# Reading the interface of a minibinder for molybdopterin converting factor subunit 1

The starting design is a helical minibinder of 88 residues that rests its first, second and fourth helices against archaeal molybdopterin converting factor subunit 1.

Starting design: SLFIIALNKLINSKSFQNLFKELNEIDIEDVDKLAEKFQDDIIDAQLEGIKDKKKKKKIKKKLKEFMKHVVDYVKEMKREELEKKANQ

Target: MRVQVKLFASYREVVGVRQLAWTLRDGETLGALVDAVVDAYPRLRGHRDTMFLAVNRAYAQPDVVLRDGDEVALLPPVSGGFE

Residues belong to the binder unless marked as the target's. Ile11, Phe16, Phe20 and Phe66 gather around target Phe52. Along helix 4, His69 meets the target's Pro76–Ser79 loop, Tyr73 lies on the target's strands, and Met77 touches target Lys6, Phe8 and Arg57.

All structures and outcomes here are computed by prediction, not measured in an assay. Each mutant is compared with the working design, the best so far.

## Q17Y, K62P, H69A

What do these three substitutions do to the starting design? Predicted affinity is far lower, and the binder cannot be placed reliably. Ala69 gives up the ring that lay against target Pro76 and Val78, and Pro62 may disrupt helix 4, though their effects cannot be separated.

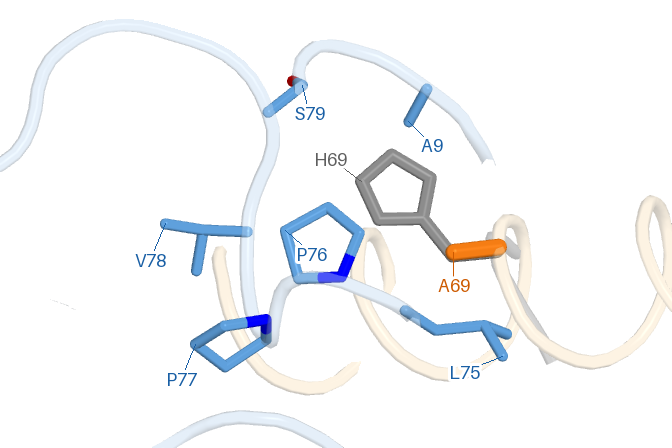
H69A beside target Pro76 and Val78, with the old side chain gray, the new one orange and target residues blue. Dashes in these pictures mark polar contacts in a single prediction; the text follows the consensus of the predictions, so the two can differ.

## F66M, Y73I

How does helix 4 fare with two aromatic rings replaced? Computed binding drops sharply, leaving no dependable complex. Phe66 covered target Phe52 and Pro77, while Tyr73 covered target Phe8, Ala54, Ala73 and Leu75. Methionine and isoleucine are hydrophobic too, so shape probably matters.

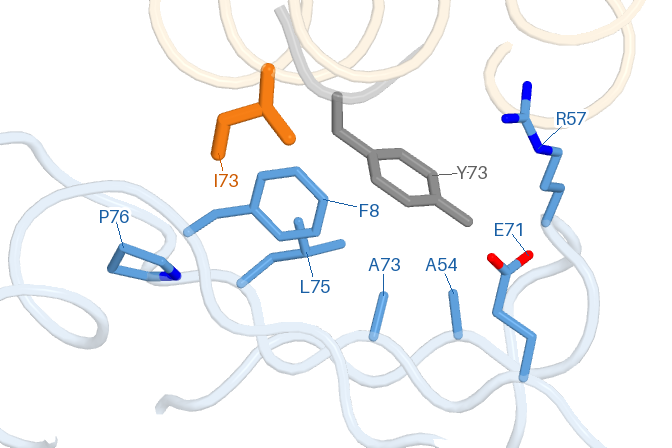
Y73I among target Phe8, Ala54, Ala73 and Leu75.

## K62M, H69N, M77K

What follows from these changes along helix 4? The predicted effect is strongly negative, and the binder's position becomes uncertain. Met77 sat by target Lys6 and Arg57, so repulsion of the new lysine is a plausible cause.

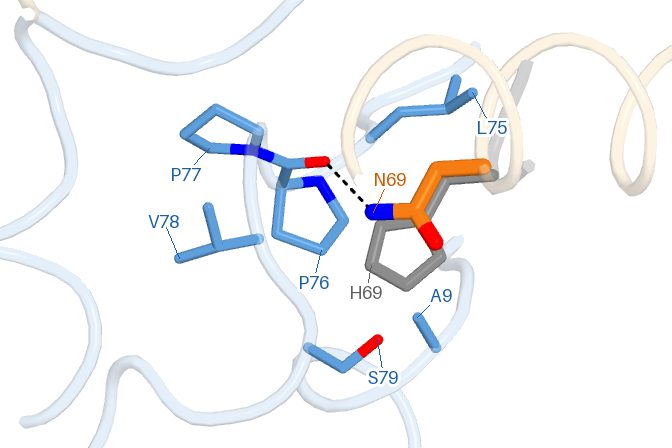
H69N near target Ala9, Pro76 and Val78.

## N12Y, F20M, E65Q, K78Q

Which way does this set move computed binding? It goes down. Tyr12 keeps the hydrogen bonds to target Tyr59 and Gln61, but Met20 loses the old ring's contact with target Ala58 and Tyr59, and Gln65 loses the hydrogen bonds to target Ser79. Either loss could contribute.

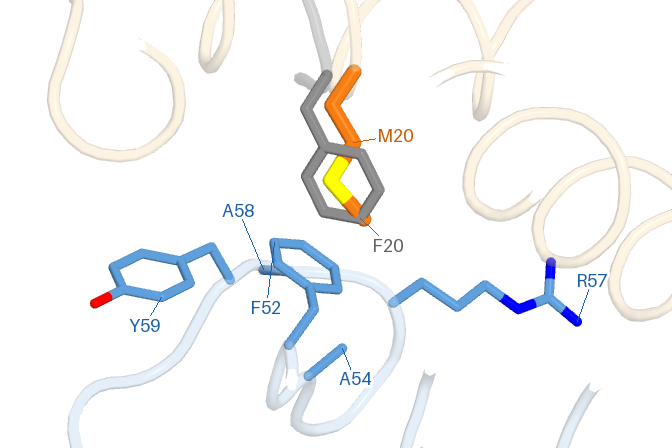
F20M beside target Phe52, Ala58 and Tyr59.

## I4L, V70A, K78P, E80W

How does this mutant compare? Its predicted affinity is much lower, with no trustworthy placement. Trp80 cannot keep the salt bridge that Glu80 made with target Lys6, and Pro78, lacking a backbone amide hydrogen, probably distorts helix 4.

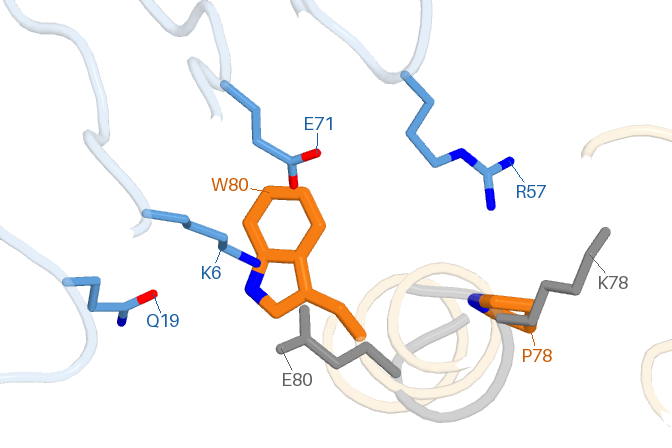
E80W and K78P laid onto the earlier pose, near target Lys6, Arg57 and Glu71.

## I11W, N12V, F20D, M77Q

What happens when three helices change together? Computed binding falls steeply, and no clear arrangement emerges. Asp20 would put a charge against target Phe52 and Tyr59, which is likely costly, and valine cannot make the side-chain hydrogen bonds of Asn12.

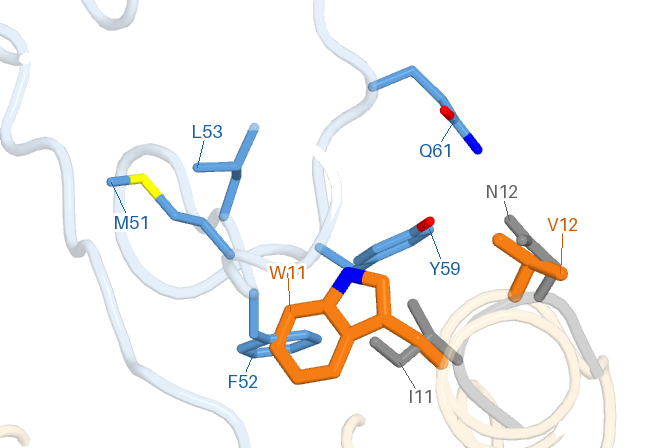
I11W and N12V laid onto the earlier pose, near target Phe52, Tyr59 and Gln61.

## H69L, M77E

What do leucine and glutamate bring here? Predicted affinity is higher, and this mutant becomes the working design. Leu69 gives up a hydrogen bond to the target's Pro76 backbone but lies against target Pro76, Val78 and Ser79. Glu77 forms a salt bridge with target Lys6, despite nearby target Glu71. Together these apparently outweigh the loss of Glu65's hydrogen bonds to target Ser79.

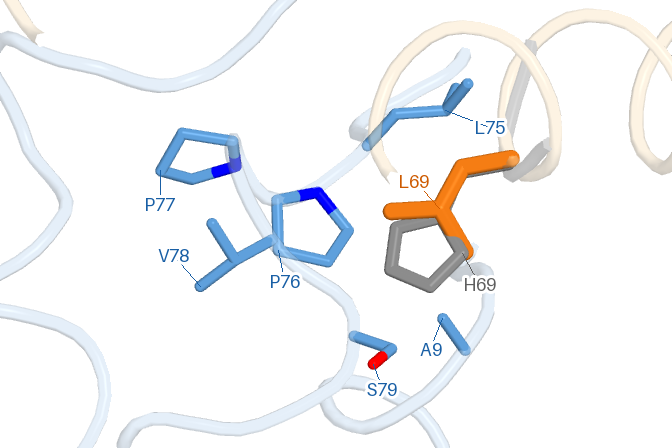
H69L beside target Pro76, Val78 and Ser79.

## F16N, N24W

What if helix 2 loses one aromatic residue and gains another? The predicted effect is negative. Trp24 rests on target Arg57, while position 16 trades contact with target Phe52 for a hydrogen bond to target Tyr59. Ile11 also leaves target Phe52, suggesting a loosened hydrophobic cluster.

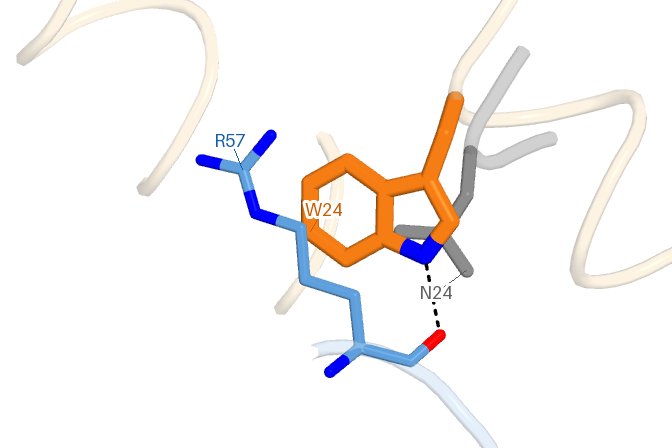
N24W beside target Arg57.

## F16L, F20N, F66Y, V70D

How does the design respond at these four hydrophobic positions? Computed binding goes far down, with no credible docking. All three phenylalanines touched target Phe52, and adding polar groups and a charge nearby probably disrupts that cluster.

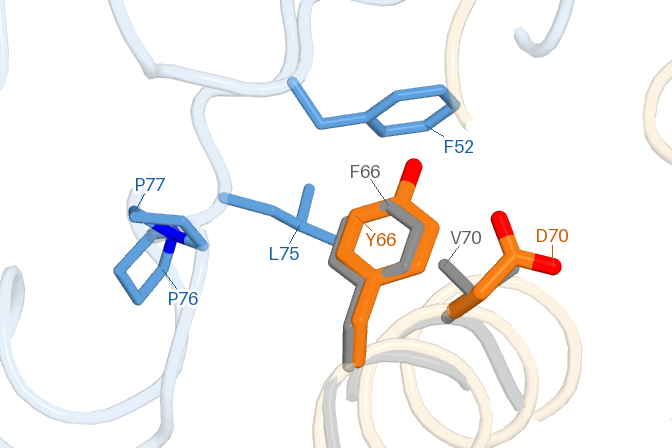
F66Y and V70D laid onto the earlier pose, near target Phe52, Leu75 and Pro77.

## I11T, K78G, E81R, K84R

What comes of this combination? Predicted affinity is essentially unchanged, so the working design stays. Thr11 keeps isoleucine's contacts with target Phe52 and Tyr59. Arg81 replaces a salt bridge to target Arg57 with a like-charge pairing, and the contacts do not explain why the set costs so little.

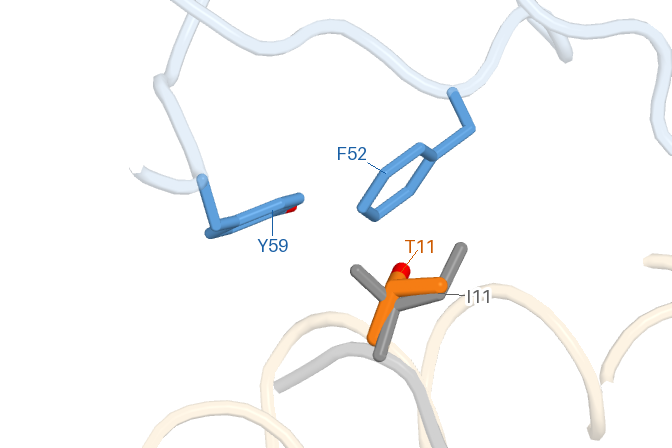
I11T beside target Phe52 and Tyr59.

## I11Q, L69N, E77V

Do two amides and a valine shift the balance? Computed binding holds level, and none is carried forward. Gln11 and Asn69 hydrogen-bond to the target backbone at Thr50 and Pro76, respectively, perhaps offsetting the salt bridge lost with Glu77.

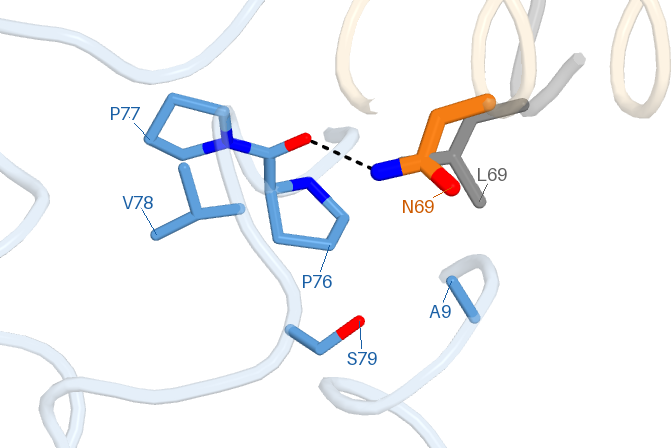
L69N near target Pro76, Val78 and Ser79.

## I11H, N24F, K62M

Where do two rings and a methionine take the design? Computed binding goes up, and all three join the working design. His11 retains contact with target Phe52 and Tyr59, Phe24 trades hydrogen bonds for packing against target Arg57, and Met62 grazes target Pro77 and Val78. Glu77 also gains a salt bridge to target Arg57, so the benefit may arise around that arginine.

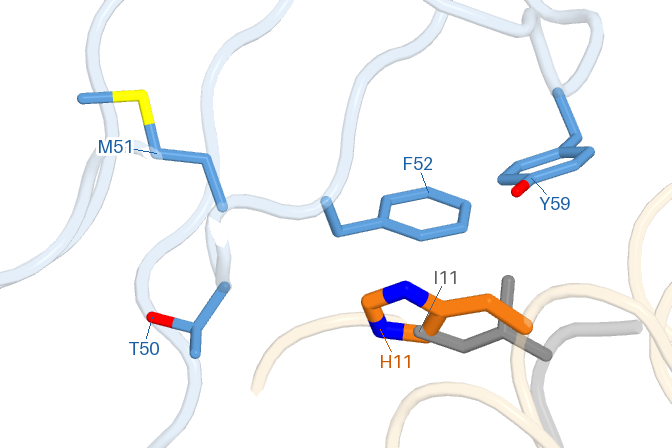
I11H near target Thr50, Phe52 and Tyr59.

## F38H, K84R

What about two positions with no steady target contact? The predicted effect is neutral, and neither substitution is kept. His38 stays off the interface, while Arg84 approaches the like charge of target Arg57 without evident cost.

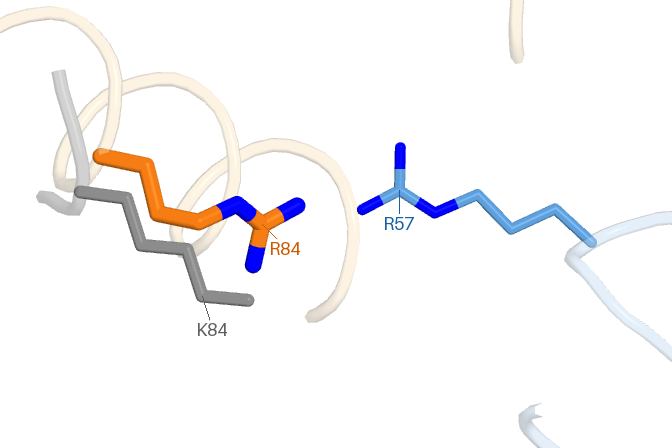
K84R near target Arg57.

## L7P, F16L, Q17L, E76A

How do these four substitutions play out? Predicted affinity ends up far lower, and the complex is poorly defined. Ala76 cannot form glutamate's salt bridges with target Arg12 and Arg18, and Pro7 may kink helix 1 where leucine met target Pro77.

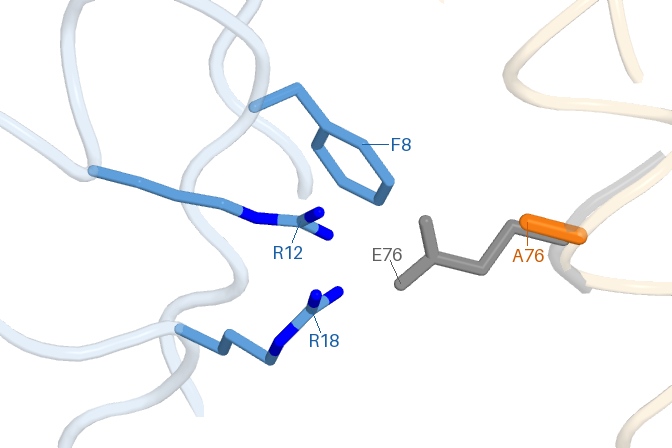
E76A laid onto the earlier pose, near target Phe8, Arg12 and Arg18.

## L2E, I4V, N8H, F20L

What results from these changes in the first two helices? The predicted effect is positive, and the working design takes all four. Asn8 only brushed target Asp49, whereas His8 hydrogen-bonds to its backbone, a possible source of the gain. Val4 still meets target Thr50, Glu2 makes no lasting contact, and Leu20 touches the target much more lightly than phenylalanine did.

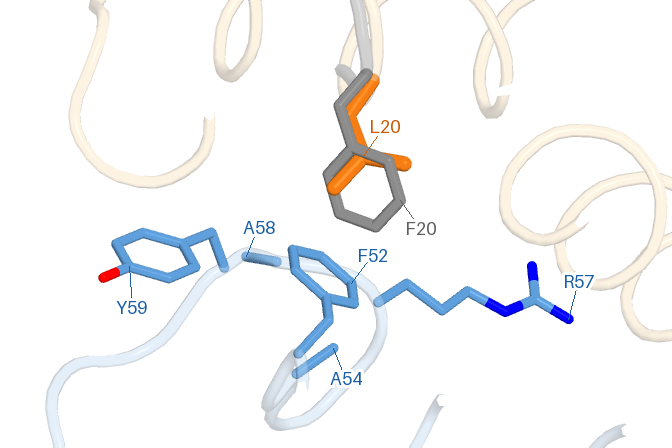
F20L near target Phe52, Arg57 and Tyr59.

## F24N, F66V

What if Asn24 returns alongside a valine at 66? Computed binding plunges, and the binder has no reliable position. Earlier designs docked with Asn24, so suspicion falls on Val66, probably too short to span target Phe52 and Pro77.

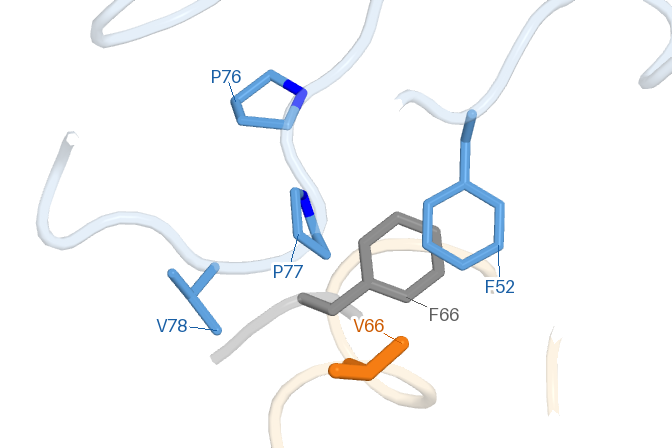
F66V near target Phe52 and Pro77.

## F16A, L69F, E80F

How does redistributing phenylalanines turn out? Predicted affinity is much lower. Phe69 adds contact with target Ala9 and Pro77, but Ala16 no longer reaches target Phe52, Phe80 forfeits the salt bridge to target Lys6, and Asn12 loses its hydrogen bond to target Tyr59. The losses seem to dominate.

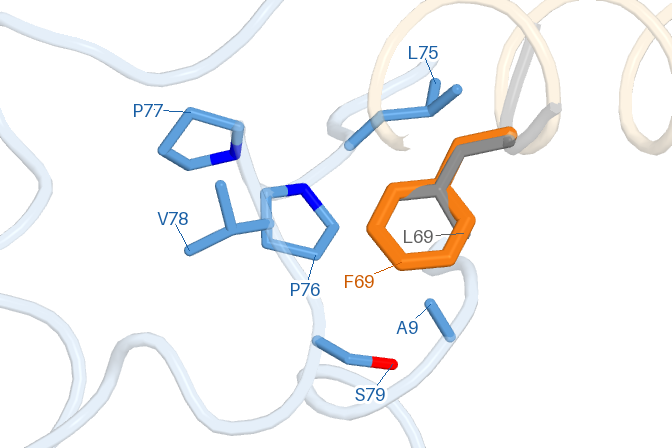
L69F among target Ala9, Pro76, Pro77 and Val78.

## What this target wants from a binder

The best design is the L2E, I4V, N8H, F20L mutant, which also carries H69L, M77E, I11H, N24F and K62M. Its predicted affinity is far higher than the starting design's, and its interface is confidently modelled.

Final design: SEFVIALHKLHNSKSFQNLLKELFEIDIEDVDKLAEKFQDDIIDAQLEGIKDKKKKKKIKKMLKEFMKLVVDYVKEEKREELEKKANQ

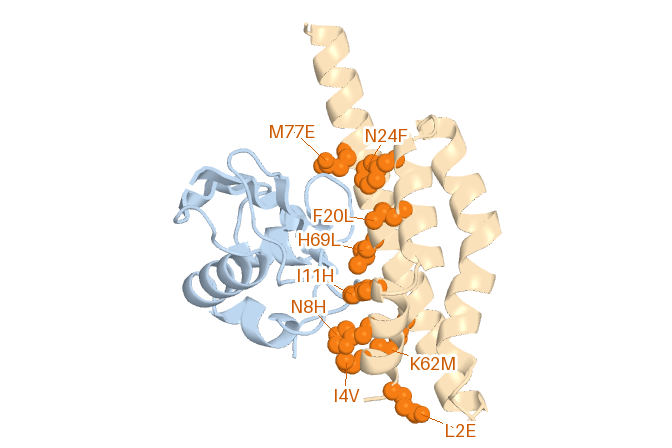
The final complex, with the target pale blue, the binder pale orange and side chains that differ from the start as orange spheres.

The predictions favor an aromatic core: Phe16 and Phe66 on target Phe52, and Tyr73 across the target's strands. Every mutant that changes one of these fares worse, although no substitution is tested alone. Position 20 appears to accept leucine, and positions 11 and 69 accept some polar as well as hydrophobic side chains.

Around that core, the predictions favor glutamates at 76, 77 and 80, facing the target's basic Lys6, Arg12, Arg18 and Arg57. They also favor hydrogen-bonding side chains at 8 and 12, and are compatible with phenylalanine at 24 against target Arg57. Charge at 81 and 84 seems to matter less.

Judging from the combined substitutions, the changes to avoid are prolines within the helices, aspartate or asparagine at 20, a positive charge at 77, and bulky hydrophobic residues in place of Glu80.